Interviewer: A tyrosine on a helix, with acidic residues and a loop nearby, marks this site on an Actinomycetes protein of the nicotinamide-nucleotide amidohydrolase family. The target sequence is: MTTDPAAGAAPVTSPAAGLVSSLRERRLTIATAESLTAGLISAAIADVPGASAVLRGGLSAYATEVKRECLSISAELIERHGVISPECAEAMAYQSRVVFGADLAISATGVAGPDQQEGQPVGTVFIAVATAADLQTSRLDLSGSRRAIRLGTVEAALSLAHSVVAAMGKAAGGHSSVPSGDG

The starting nanobody, numbered sequentially like the target, is: EVQLVESGGGLVQPGGSLRLSCAASGFTKFYAKPIGWVRRAPGKGEELVARIIPFVGDTSYADSVKGRFTISADISKNTAYLQMNSLRVEDTAVYYCARADILIAVSVEDFDYWGQGTLVTVSS

Modelled complex:
Amino acid sequence: MTTDPAAGAAPVTSPAAGLVSSLRERRLTIATAESLTAGLISAAIADVPGASAVLRGGLSAYATEVKRECLSISAELIERHGVISPECAEAMAYQSRVVFGADLAISATGVAGPDQQEGQPVGTVFIAVATAADLQTSRLDLSGSRRAIRLGTVEAALSLAHSVVAAMGKAAGGHSSVPSGDG
Amino acid sequence: EVQLVESGGGLVQPGGSLRLSCAASGFTKFYAKPIGWVRRAPGKGEELVARIIPFVGDTSYADSVKGRFTISADISKNTAYLQMNSLRVEDTAVYYCARADILIAVSVEDFDYWGQGTLVTVSS
């Protein structure tokens, strides 16, 4: 007998609620930049009562040229690394934070299938979270249908953002001064 | 170990041009954080001259250099450049390459890592 609760769960409700609660407690805002999930991350956040206090907006940057044109991602970066890459996910999150004036932004780019893309197999996904101070990035290797991959991405992206928010109060963040002359 | 190494300084006549280079090493994500140039002129404080965030090409310039200086970056070489055209005597300074850990870097105080500096002298 297995106790694996894998399929059929309503996964976006629980991670999204925790994230929204943490953002509200800290008076932080969040935005999204989504490729393969095409708005599902933003929608999962919006489903939570009280999301209007934290969700600034989002962009579905599905086509490659939209990433460059609407998010000003460097053509050199896309040429060297492709759009299925941690570098692209990081640039998407950075620019979404700027465009929407948010404290954090989540991004997702990857291969939902049925065909591979840029030599990357179906289920290869990169998610990123940008803050004023840093970028956090994760690679996912997901399985299943196109829909399962997109929903698994939503769950992982929300969990990553929640962990980033939880960590933001823990670092002793001394502001570094400009170097003076040394002795 | 992180390092910023400037090159390209020297003596030039007014109206001339120089190109400064800053080779960065030891940074895990060169492309994702601000890199820029701060200058320190005799009798003056520090001025953030130009800054770029390489992966999105986001640049800013001090008013004193707009239209004359251009910052750029080469992600593959982990190198930033400052092209300085139409140089003036008041551009004489030690130019420092600087890098920030924070993504929004708008003033000298936001920069955490510094090179040794390269001297630019504009004189006839």

How do they meet?

Designer: That tyrosine, Y94, lies against the nanobody's CDR2 and CDR3, while CDR1 reaches target E90. Every structure and binding effect here is a model's prediction, not an experimental finding. Mutations go into the template, the best nanobody so far, and the partners they touch are target residues.

Interviewer: Y31 in CDR1 packs against E87 and hydrogen-bonds to E90. F55 in CDR2 touches L77, E90, A91, Y94 and L135. Would Y31F/F55H be preferred over the start?

Designer: No, the start is predicted to bind better, and the mutant has no reliable placement. Losing the hydroxyl or making position 55 more polar could be responsible.

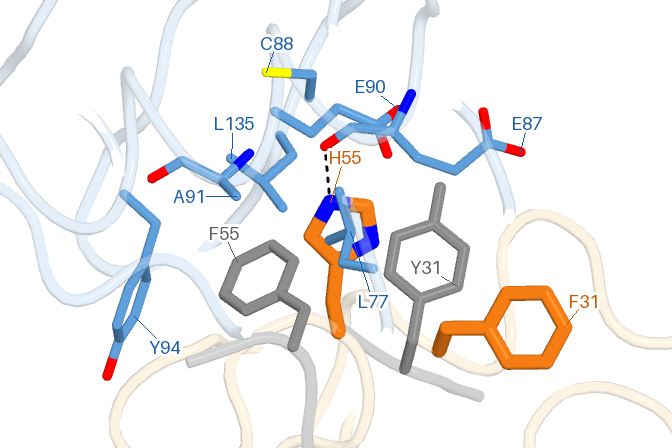
Y31F/F55H near target E87, E90 and Y94, with old side chains gray, new ones orange and target residues blue. In every panel, a dashed line is a polar contact in that particular model; the text counts only contacts that most of the models share.

Interviewer: K29 in CDR1 forms a salt bridge with E90, and D101 in CDR3 grazes A133. True or false: K29T/D101E would favor binding.

Designer: False; it is expected to disfavor binding. The pose is uncertain, but threonine cannot keep that bridge, which may contribute.

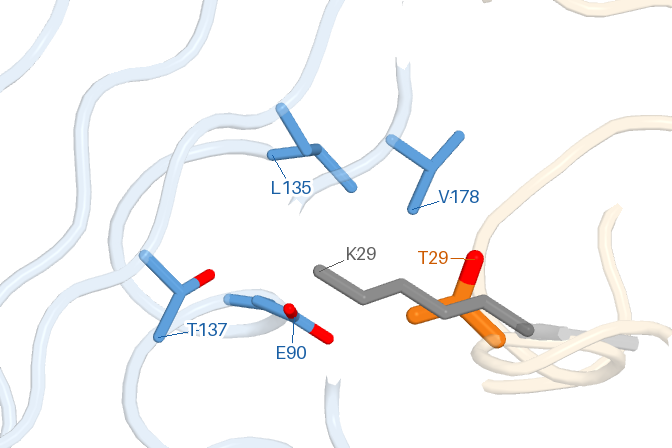
K29T near target E90 and L135.

Interviewer: F55V/E109F shrinks the ring lying on L77 and A91 and replaces a CDR3 glutamate with no lasting contact. How would the interaction change?

Designer: It would weaken, the model says, with no clear pose. Valine may be too short, though E109F could share the blame.

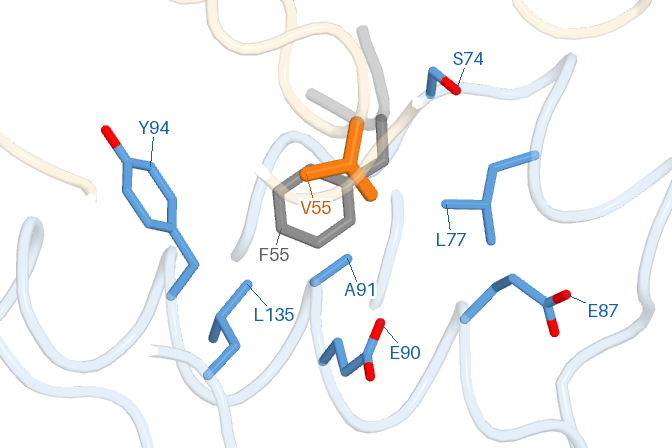
F55V near target L77, A91 and Y94.

Interviewer: Y31N/L103W replaces the tyrosine at E90 and a CDR3 leucine that touches Y94 and pairs backbones with A132. Would it be preferred?

Designer: No, predicted binding favors the template. The mutant's placement is unresolved; asparagine may fall short, or tryptophan may crowd the target loop.

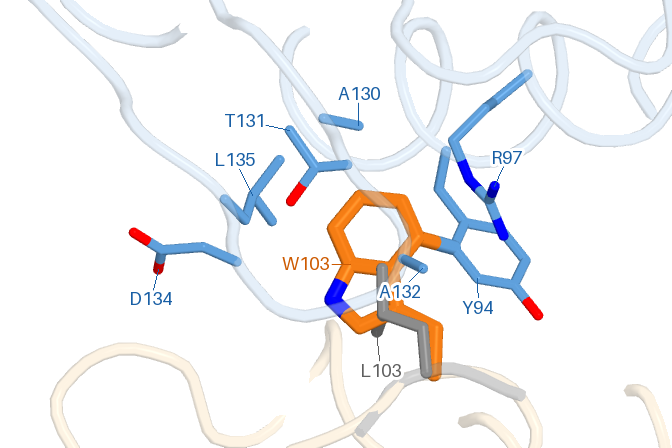
L103W near target Y94 and A132.

Interviewer: Besides its packing, F55 has a backbone hydrogen bond to S74. True or false: F55L alone would favor binding.

Designer: True, as modelled, and this becomes the template. L55 rests on E87, E90 and A91 without the S74 bond. Nanobody K33 gains packing against target D134, and framework D74 loses its close approach to the like-charged target E76. Leucine may seat the nanobody more comfortably.

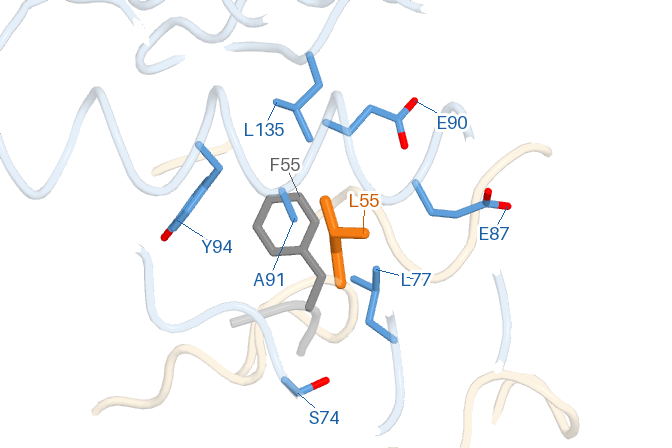
F55L near target E87, E90 and A91.

Interviewer: L55H/I102F changes that leucine and a CDR3 isoleucine resting on A133. What happens to the interaction?

Designer: It is predicted to weaken greatly, and no dependable pose emerges. Histidine again may suit the nonpolar packing poorly, but its effect isn't isolated.

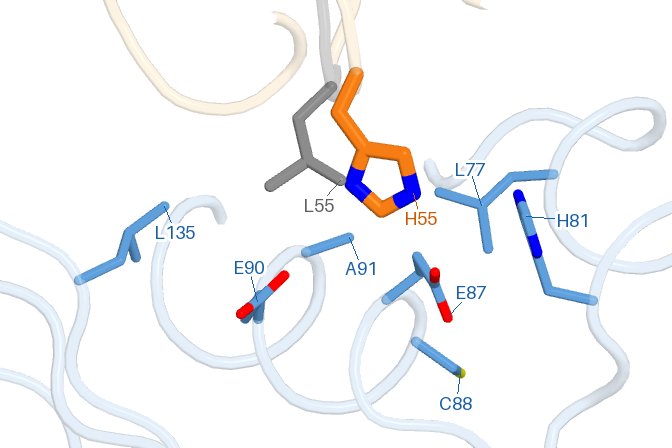
L55H, laid onto the template's pose, near target E87, E90 and A91.

Interviewer: A32 in CDR1 just brushes L135, while I104 in CDR3 packs and pairs backbones with A132. Would A32K/I104R be preferred?

Designer: Yes, it is computed to bind better, and both mutations carry forward. In a shifted pose, K32 takes over the E90 salt bridge from nanobody K29, packs against L135 and hydrogen-bonds to its backbone. R104 keeps the A132 bond but approaches the positive R97. The lysine's gains may outweigh that repulsion, though neither mutation appears alone.

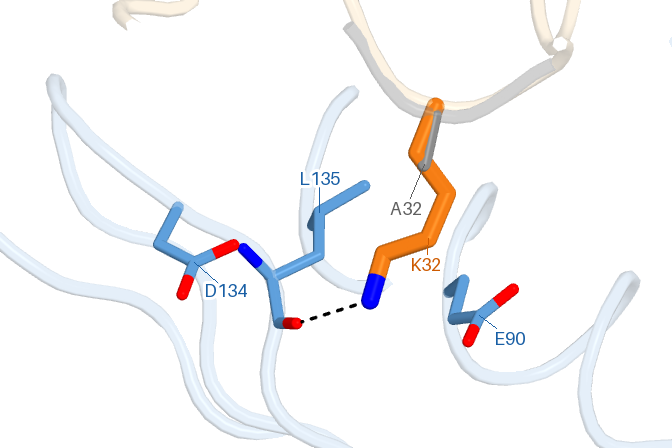
A32K near target E90, D134 and L135.

Interviewer: K33 in CDR1 bridges to D134, and R104 sits beside R97. True or false: K33Y/R104D would favor binding.

Designer: False; predicted binding is about the same, so the template stays. The pose shifts, D104 forms a salt bridge with R97, and Y33 hydrogen-bonds to D134. Nanobody K32 switches its bridge from E90 to D134. Gains and losses may cancel.

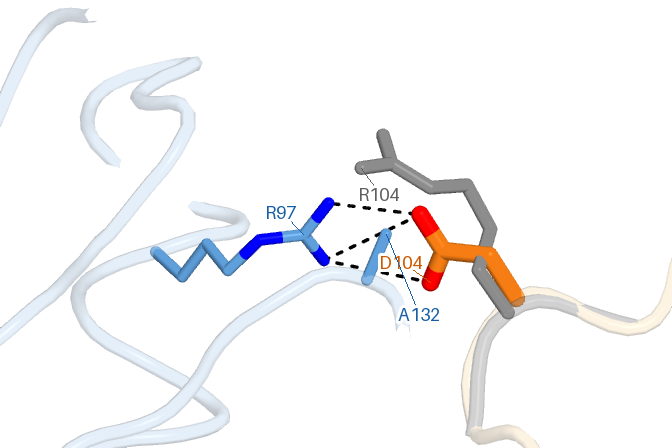
R104D near target R97 and A132, with the template laid onto the new pose.

Interviewer: V106 in CDR3 makes no consistent contact. How would V106Y change the interaction?

Designer: It is expected to weaken it. Tyrosine finds no steady partner either, so the contacts don't explain this.

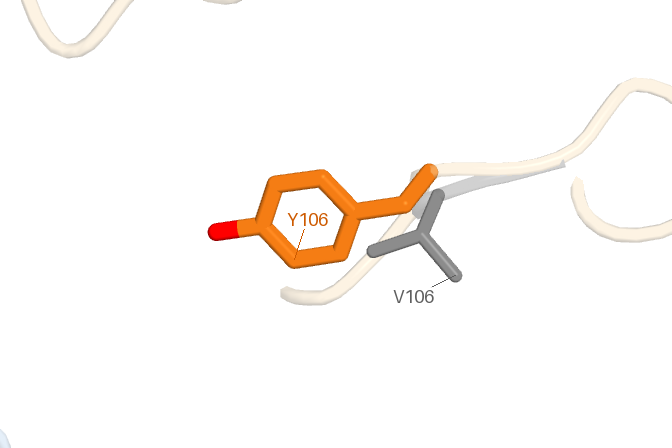
V106Y, with the template laid onto the new pose and no target residue close enough to draw.

Interviewer: L103 now nestles among Y94, A133, D134 and L135. Would L103F be preferred?

Designer: No, the template's predicted binding is far better. Phenylalanine touches the same residues, but nanobody R104 loses its backbone bond to A132. The bulkier ring may push the backbones apart.

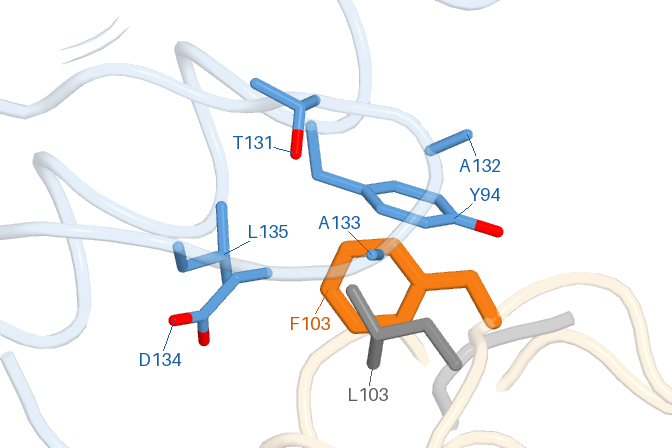
L103F near target Y94, A132 and L135.

Interviewer: K33N/R104L removes the positive charges facing D134 and R97. True or false: that would favor binding.

Designer: False; the model strongly disfavors it. L104 packs against A132, but N33 has no stable partner. As the pose shifts, nanobody I102 leaves A133, and the E90 bridge passes from K32 back to K29. Losing the D134 bridge without a replacement may be the main cost.

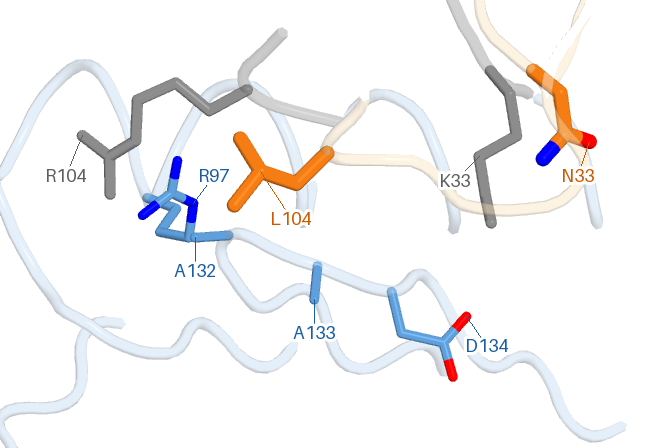
K33N/R104L near target R97, A132 and D134.

Interviewer: L55 lies against E87, E90 and A91. How would reverting it, L55F, change the interaction?

Designer: It would weaken it sharply, by prediction. Phenylalanine reaches L77 and L135 but gives up E87. Shape seems to matter more than reach here, since leucine wins in both backgrounds.

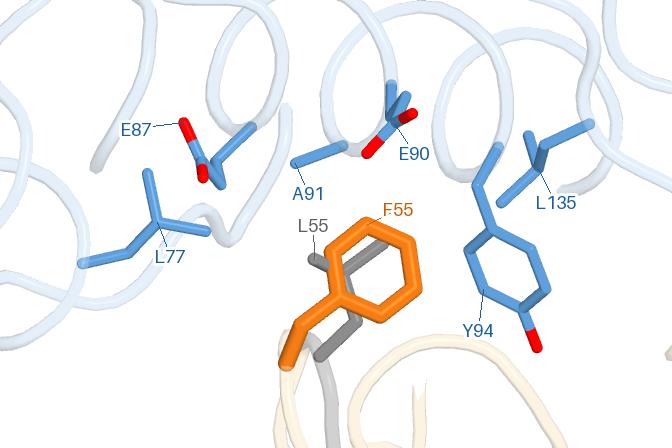
L55F near target L77, E87 and L135.

Interviewer: I102 touches A133, and L103 lies between Y94 and the target loop. Would I102F/L103E be preferred?

Designer: No, the template is expected to bind far better. No trustworthy pose results. A carboxylate beside D134 could be costly, as could the added ring.

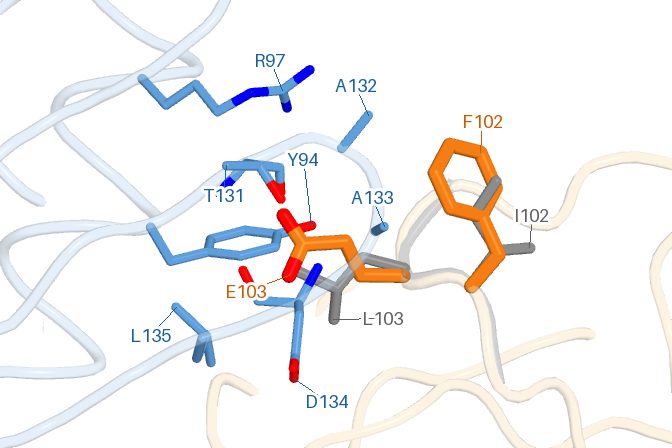
I102F/L103E, laid onto the template's pose, near target Y94, A133 and D134.

Interviewer: D101 only skims A133, while R104 bonds to A132's backbone near R97. True or false: D101L/R104D would favor binding.

Designer: True, by a large predicted margin, and this becomes the template. The pose shifts and nanobody V56 leaves Q95, but L101 meets P179. D104 bridges to R97 and packs against A132, keeping the backbone bond. Turning repulsion into attraction plausibly helps, yet R104D with K33Y only breaks even, so adding L101 or keeping K33 probably matters too.

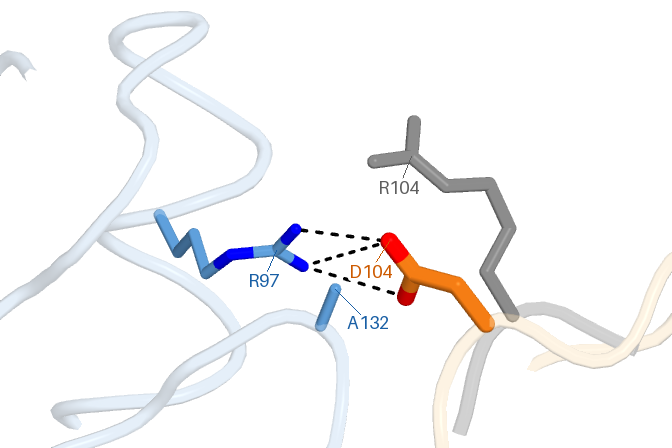
R104D near target R97 and A132.

Interviewer: Y31 still touches E87 and E90, and L103 lies on Y94, pairing backbones with A132 and A133. What would Y31R/L103R do to the interaction?

Designer: Weaken it greatly, in the model, leaving the placement uncertain. Despite nearby acids, arginines may be poor substitutes for aromatic and nonpolar packing.

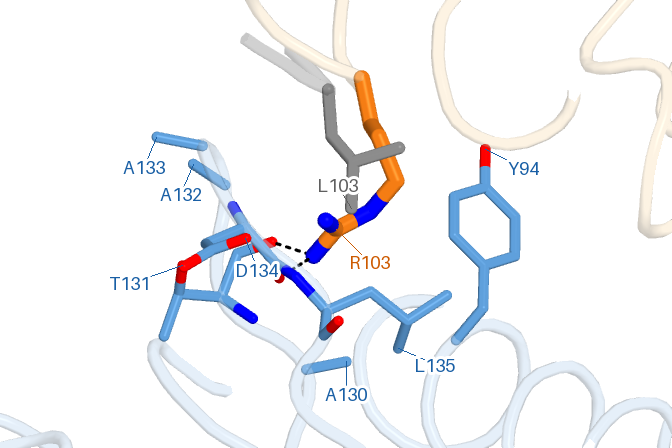
L103R near target Y94, D134 and L135.

Interviewer: Which design ranks highest overall?

Designer: The one carrying A32K/F55L/D101L/I104D, which has a confident modelled interface and is predicted to bind far better than the start: EVQLVESGGGLVQPGGSLRLSCAASGFTKFYKKPIGWVRRAPGKGEELVARIIPLVGDTSYADSVKGRFTISADISKNTAYLQMNSLRVEDTAVYYCARALILDAVSVEDFDYWGQGTLVTVSS

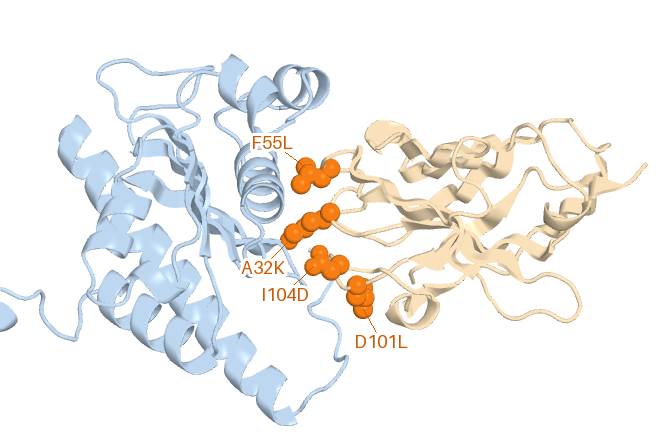
The final complex, target pale blue and nanobody pale orange, with side chains that differ from the start as orange spheres.

Interviewer: What does this target want from a binder?

Designer: The predictions favor aliphatic side chains around target A91 and Y94, supplied by nanobody I53, L55, V56 and L103. The clearest evidence is at 55 and 103, where leucine beats phenylalanine in single mutants.

They also favor matched charges, with nanobody K32 and K33 at target D134 and nanobody D104 at target R97. Nanobody Y31 hydrogen-bonds to E90, L101 and I102 lie against P179 and A133, and the CDR3 backbone pairs with A132 and A133. These preferences rest on paired mutations and modelled contacts, so they are less certain.

The predictions argue against bulky or polar side chains at nanobody 55 and 103, tyrosine at 106, leaving position 33 without a partner, and disturbing that backbone pairing.